User: The target is a polyketide cyclase from Rugosimonospora africana: MMARFSNDLLIQRPVDAVFAYLSDLENLPRWNYAIRQTRRIGTGPIGVGTVYRQVRTLPHPMEESLEITEFAPNRRLVIHGGLGVFDGSLTYLLEPTNDATRLINEIELTGRGARGALAGIAKHSVKQAVAQNLEVLRNLLER
The starting nanobody is: QVQLQESGGGLVQPGGSLRLSCAASGTPLSDLVMGWYRQAPGKERELVASILFGDITYYAESVEGRFTISRDNVKNTLYLQMNSLKPEDTAMYYCRDADSDSWGQGTQVTVSS

The two are predicted to dock like this:
Amino acid sequence: MMARFSNDLLIQRPVDAVFAYLSDLENLPRWNYAIRQTRRIGTGPIGVGTVYRQVRTLPHPMEESLEITEFAPNRRLVIHGGLGVFDGSLTYLLEPTNDATRLINEIELTGRGARGALAGIAKHSVKQAVAQNLEVLRNLLER
Amino acid sequence: QVQLQESGGGLVQPGGSLRLSCAASGTPLSDLVMGWYRQAPGKERELVASILFGDITYYAESVEGRFTISRDNVKNTLYLQMNSLKPEDTAMYYCRDADSDSWGQGTQVTVSS
């Protein structure tokens, strides 16, 4: 049971600035309204295997963990973990365009049993919420 | 401080199976992010599978459908069930606790006809 969707936008900032902000997942509460806190766990360089703990407030309060599973600076970031009542994989692809960045966010949502059926039903609403969060991200980066 | 000890490696023919174990001491596994990594000669260490808070699992594409990560919180042990083994799976396999960034010493898996 899986739902897949994507959103994209153009950010008027160089790709290295966009990637640096985006790949620091402790920034999530600043642009994702469903996340109250994200804290990196452990030490060492940020890359594959870096783990974060976060506190989500929607649909209800819960703790989640996220793990970076792919890390290609300025090009690609993949994060796997809990996404509310779903499990998910979030892929961020970055393409430089002149002095700007095209950001593509591909999301796969899964769930076990009845939650898997909910992923298909919730797809449109989650896609819209992600698009709104990405607009906040763009506004923060373009200030 | 968590201590990690891997076991269960060995020599196996292609298509065979092995179950790796990672015994943990010093801290309960139940809420940790744990993972299996592997390193083949001349290659960089790569993430193979992980189990996150809430028992959410991740698998590298090269092993999905063949490997299963699990944990037993009573025995405080992480497992990697490896089925349909291929020569490409030959590597030293390491258990890691991401919370403390602790690693075991590794267990060798060799898949050869």
């Amino acid at each position: 049971m899986m739902a897949r969707f994507s959103n994209d936008l153009l950010i008027q900032r160089p790709v290295d600035a966009v990637f640096a902000y985006l790949s620091d997942l402790e920034n999530l509460p600043r642009w994702n309204y469903a996340i109250r806190q994200t804290r990196r766990i452990g030490t060492g360089p940020i890359g594959v295997g870096t783990v974060y703990r976060q506190v989500r407030t929607l649909p209800h309060p819960m703790e989640e963990s996220l793990e970076i599973t792919e890390f290609a600076p300025n090009r690609r970031l993949v994060i796997h973990g809990g996404l509310g009542v779903f499990d998910g994989s979030l892929t961020y692809l970055l393409e430089p365009t002149n002095d700007a960045t095209r950001l593509i966010n591909e999301i796969e949502l899964t769930g076990r049993g009845a939650r898997g059926a909910l992923a298909g039903i919730a797809k449109h609403s989650v896609k819209q919420a992600v698009a709104q969060n990405l607009e906040v991200l763009r506004n923060l980066l373009e200030r | 401080q968590v201590q990690l000890q891997e076991s269960g490696g060995g020599l196996v023919q292609p298509g065979g199976s092995l179950r790796l174990s990672c015994a943990a001491s010093g801290t309960p596994l139940s809420d940790l992010v744990m993972g299996w990594y592997r390193q083949a000669p001349g290659k960089e260490r790569e993430l193979v599978a992980s189990i996150l808070f809430g028992d959410i699992t991740y698998y590298a594409e090269s092993v999905e459908g063949r490997f299963t990560i699990s944990r037993d919180n009573v025995k405080n042990t992480l497992y990697l069930q490896m089925n349909s083994l291929k020569p490409e799976d030959t590597a030293m396999y390491y258990c890691r606790d991401a919370d403390s960034d602790s690693w075991g010493q590794g267990t060798q898996v060799t898949v050869s006809s």
Where do they meet?

Reply: The structures and binding effects here are model predictions, so experiments could show something different. Numbering is sequential along each chain, without an antibody scheme.

The nanobody sits on the target's strands and adjoining loops. In its CDR2, S50 hydrogen-bonds to target E67, L52 rests on target L66, I56 on target G81 and D87, and Y58 on target T69 and H80. Binder V33 and A98 cover target V51, while binder D31 and D99 reach target R53.

User: What does the first trial, S50R+L52I, do?

Reply: Predicted affinity is far lower, so the starting design remains the current lead. No reliable pose emerges to show what becomes of the contacts with target E67 and L66. Arginine could pair with glutamate, but may be too long for a space that serine fills. Either replacement could be responsible.

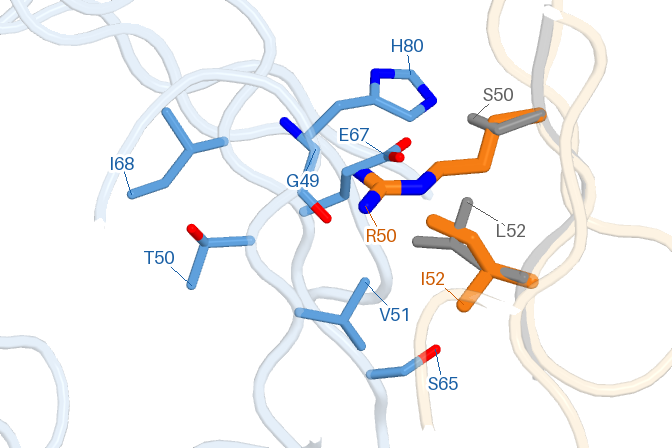
S50R+L52I is overlaid on the earlier pose near target V51, S65 and E67, with old side chains gray, new ones orange and target residues blue. In every panel, a dashed line is a polar contact in that particular model; the text goes by what most predictions agree on, which may be fewer bonds.

User: What about D31N+A98V?

Reply: The modelled interface deteriorates sharply. Binder D31 has a backbone hydrogen bond with target R53, and A98 lies against target V51, but the variant cannot be placed with confidence. Lost charge or added bulk might explain it.

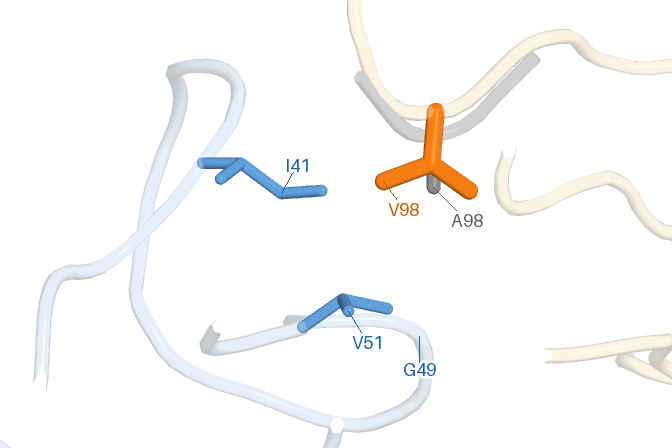
A98V is shown with target I41, G49 and V51.

User: And D99G?

Reply: Predicted affinity is higher, and this becomes the current lead. In CDR3, D99 leans on target I41 and forms a salt bridge with R53, whereas glycine only grazes I41 and G42. Binder F53 trades target E63 for packing on R53 and S65, binder L52 moves from target L66 to E67, and binder D31 loses its backbone hydrogen bond. Glycine may let the loops settle in a way that outweighs the lost salt bridge.

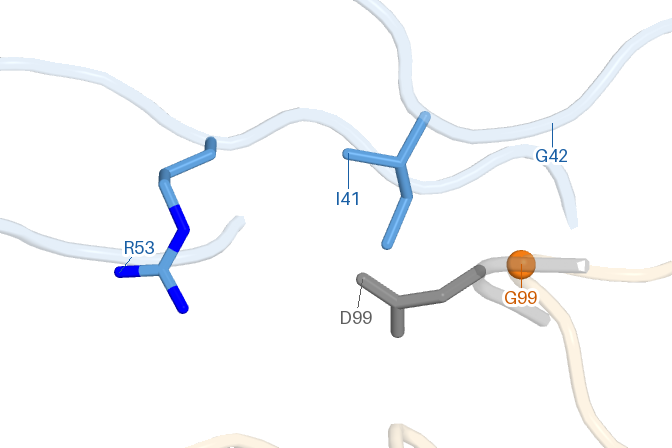
D99G is shown with target I41, G42 and R53.

User: With G99 in place, how does L52F+I56Y fare?

Reply: The modelled interface improves, and both replacements join the current lead. F52 keeps leucine's contacts with target S65 and E67 and adds H80 and G81. Y56 retains target G81 and D87, adds H80 and G88, and hydrogen-bonds to the G88 backbone. Elsewhere, binder D31 gains a salt bridge with target R53 and binder L32 settles against target I41 and R53, while binder F53 lets go of R53 and S65.

Glycines leave a strand's backbone exposed, which plausibly suits flat aromatic rings, though neither replacement can be credited alone.

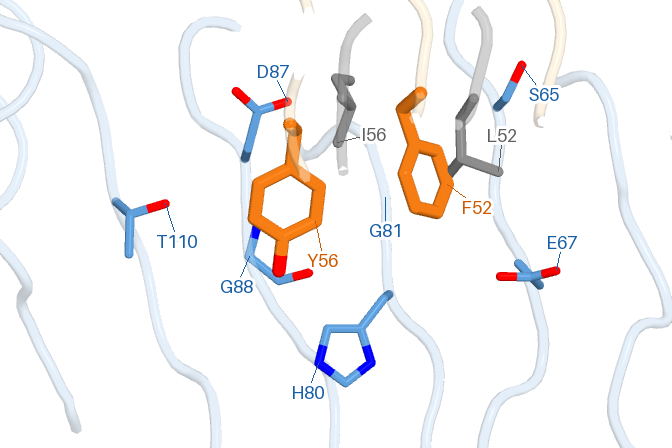
L52F+I56Y is shown with target S65, E67, H80, G81, D87 and G88.

User: What happens with Y58N+G99A?

Reply: Predicted affinity is much lower than the current lead's. The variant has no dependable pose. Asparagine removes the ring lying on target T69 and H80, and alanine may restrict the loop beside target I41, but their effects cannot be separated.

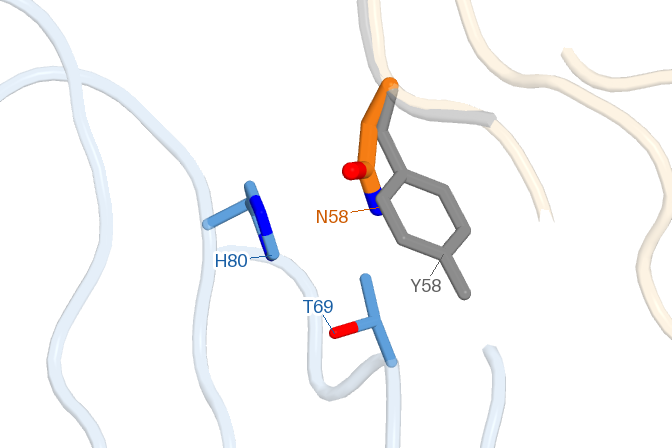
Y58N is overlaid on the earlier pose beside target T69 and H80.

User: How about F52S?

Reply: The modelled interface deteriorates badly. Serine is presumably too small to span target S65, E67, H80 and G81 as phenylalanine does, and no convincing arrangement appears.

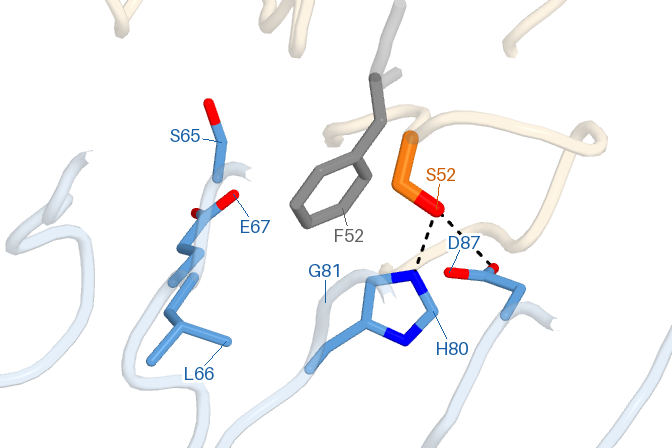
F52S is shown with target S65, E67, H80 and G81.

User: What comes of A98I+G99A?

Reply: This pair gives far lower predicted affinity. The binder's placement becomes uncertain. Isoleucine may crowd target V51, where A98 fits, but G99A, near target I41, also appears in an earlier unfavorable pair and could contribute.

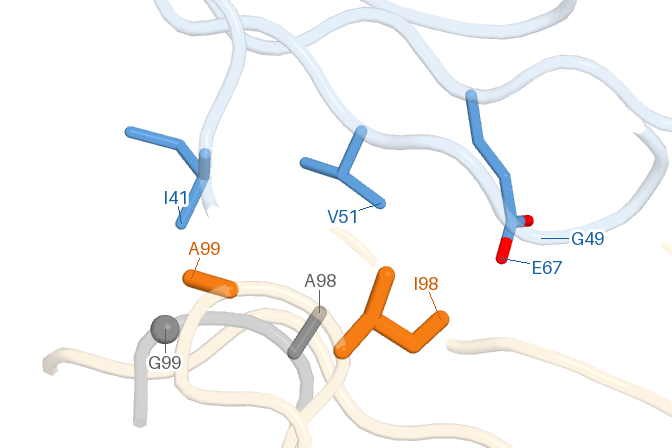
A98I+G99A is overlaid on the earlier pose near target I41, G49 and V51.

User: And G54Y+Y58L?

Reply: The modelled interface deteriorates severely. In the current lead, G54 just brushes target R112 and Y58 covers target T69 and H80; the variant's contacts are unresolved. Tyrosine might strain the CDR2 turn, or leucine might be a poor substitute for a flat ring.

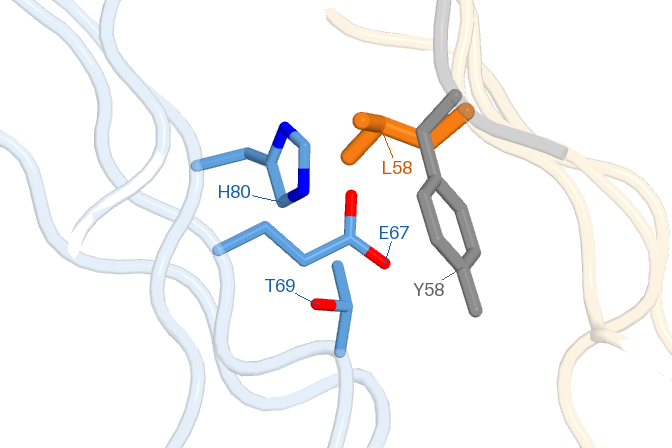
Y58L is shown with target E67, T69 and H80.

User: What does Y56E+Y58F do?

Reply: Predicted affinity is much lower. No trustworthy pose remains. Glutamate replaces the tyrosine that bonds to target G88 and would bring negative charge near target D87. Phenylalanine removes only a hydroxyl from the ring on target T69 and H80, which looks milder, but this trial does not isolate it.

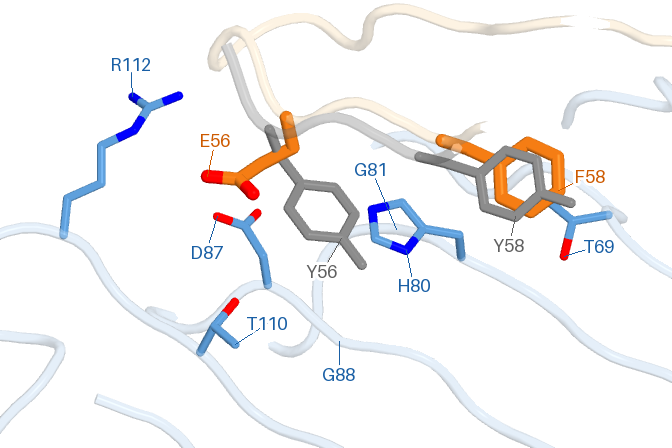
Y56E+Y58F is shown with target T69, H80, G81, D87 and G88.

User: How does D55I compare?

Reply: The modelled interface deteriorates greatly. Binder D55 only skims target R112 and the variant has no clear placement, so contacts do not explain this. A branched, hydrophobic side chain may suit the CDR2 turn poorly.

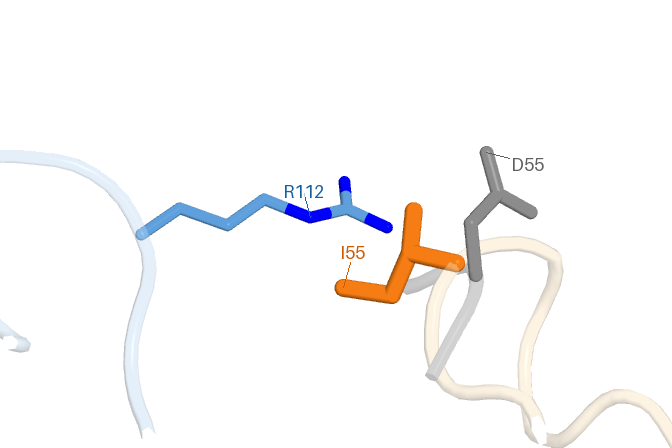
D55I is overlaid on the earlier pose near target R112.

User: What about S50G?

Reply: Predicted affinity is far lower. The hydrogen bond to target E67 disappears, and the binder adopts a different pose, with G50 faintly contacting target Q132. The small hydroxyl probably helps position CDR2, which also fits the result of the pair containing S50R.

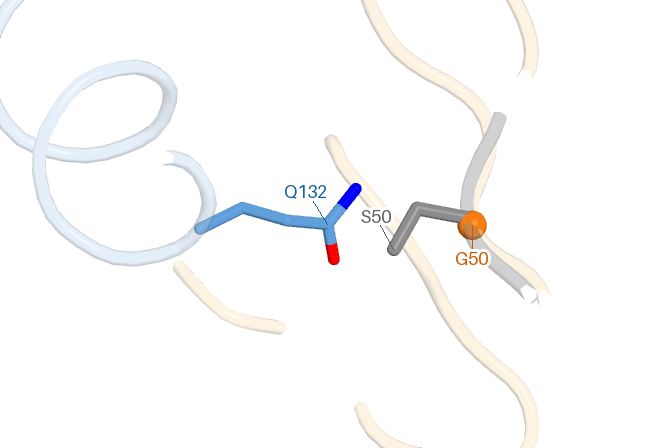
S50G is shown near target Q132, with the old binder overlaid on the new pose.

User: And D31Q?

Reply: The modelled interface deteriorates steeply. This CDR1 residue gives up its salt bridge with target R53 and, in a shifted pose, makes a backbone hydrogen bond with target Q128. Binder L32 leaves target I41 and R53, and framework L47 leaves target T69. The negative charge seems to anchor this edge, consistent with the pair containing D31N.

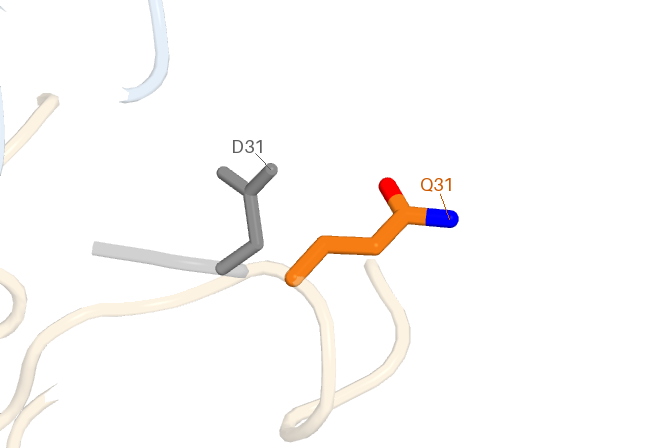
D31Q is shown with the old binder overlaid on the new pose and no target residue close enough to draw.

User: What is the effect of F52W+A98W?

Reply: Much lower affinity is predicted. The variant finds no assured pose. Tryptophan could overfill either F52's place against target E67 and H80 or A98's against target V51.

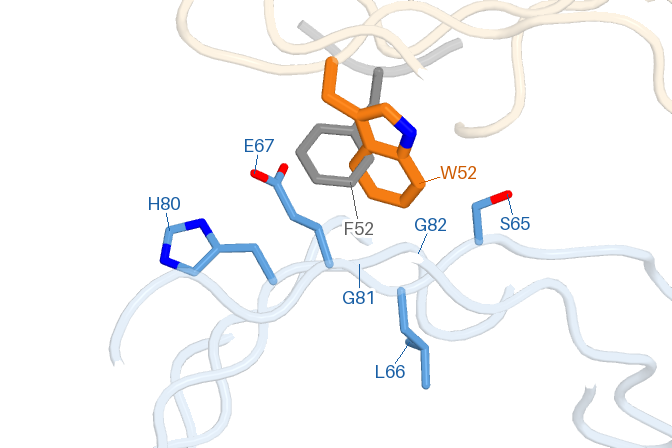
F52W is shown with target S65, E67, H80 and G81.

User: How does F52Y do?

Reply: The modelled interface deteriorates drastically. One added hydroxyl is enough to leave the pose in doubt. It may lack room or a hydrogen-bond partner among target S65, E67, H80 and G81, suggesting a close fit around phenylalanine.

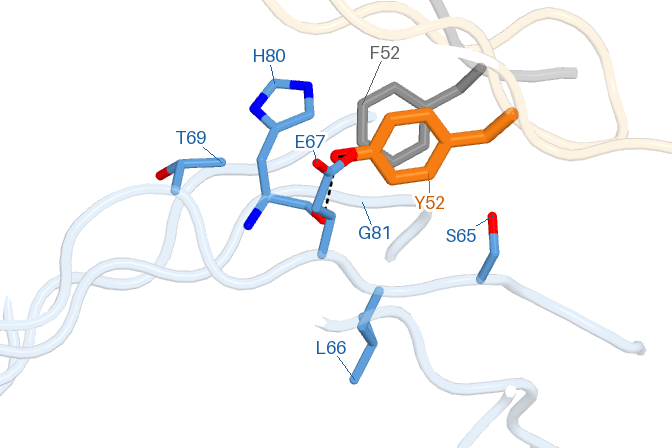
F52Y is shown with target S65, L66, E67, H80 and G81.

User: What happens with G54V?

Reply: Predicted affinity is far lower. Glycine's slight contact with target R112 hardly accounts for that, and valine's contacts cannot be established. The turn may need a backbone shape that favors glycine, which would fit the pair containing G54Y too.

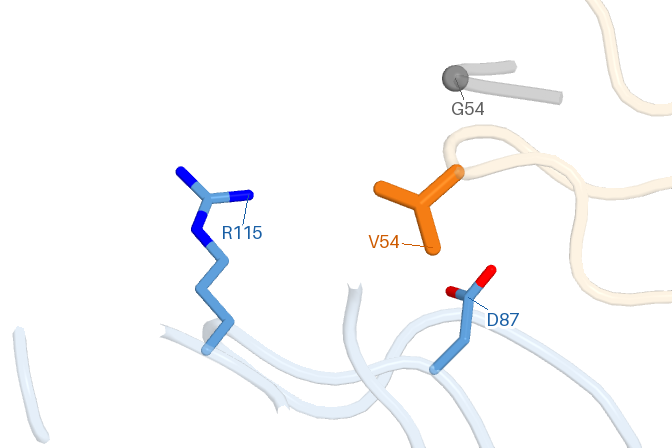
G54V is shown with target D87 and R115.

User: And D55N?

Reply: Predicted affinity is essentially unchanged, so the current lead stays. N55 has no consistent target contact in place of the faint one with R112, while binder F52 picks up target L66. Set beside D55I, this suggests that a small polar side chain matters more here than charge.

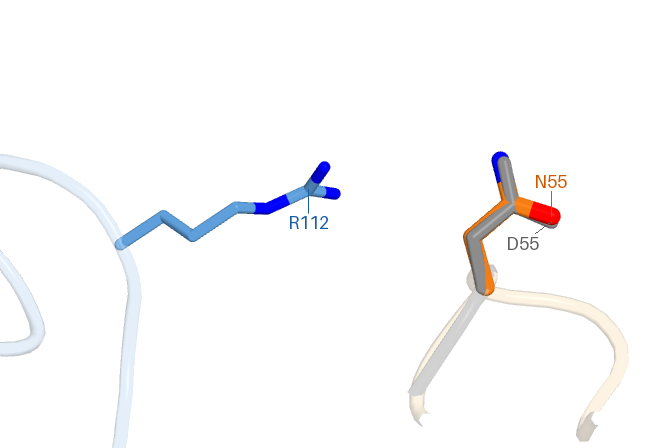
D55N is shown with target R112.

User: Which design is best overall?

Reply: It carries L52F+I56Y+D99G, with a confidently modelled interface and far higher predicted affinity than the start.

Its sequence is: QVQLQESGGGLVQPGGSLRLSCAASGTPLSDLVMGWYRQAPGKERELVASIFFGDYTYYAESVEGRFTISRDNVKNTLYLQMNSLKPEDTAMYYCRDAGSDSWGQGTQVTVSS

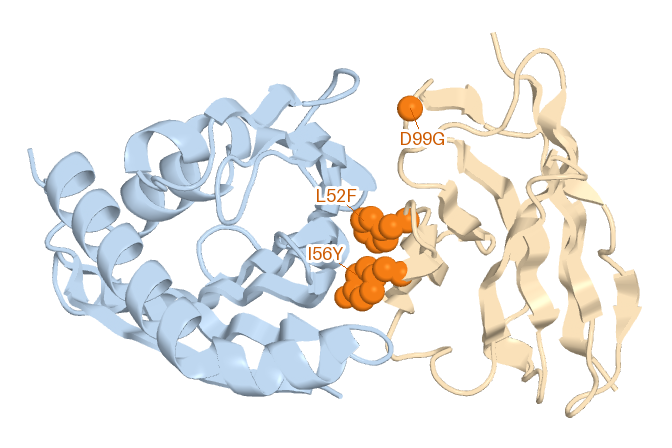
The whole complex shows the target in pale blue and the binder in pale orange, with side chains that differ from the start as orange spheres.

User: What does this target want from a binder?

Reply: The predictions favor an aromatic CDR2 around target H80: phenylalanine at binder 52 over target S65, E67 and G81, tyrosine at 56 reaching the target G88 backbone, and probably tyrosine at 58 on target T69, although 56 and 58 change only in pairs.

They also favor short polar anchors, with binder S50 bonding to target E67 and binder D31 pairing with target R53. Small residues appear to suit CDR3, with A98 against target V51 and glycine at 99. Binder L32, V33 and L47 add hydrophobic packing and R96 bonds to the target G49 backbone, though no trial tests them.

They disfavor shrinking or enlarging binder F52, removing either anchor, and putting branched hydrophobic residues at 54 or 55, where glycine and a small polar residue seem to support the loop while scarcely meeting the target.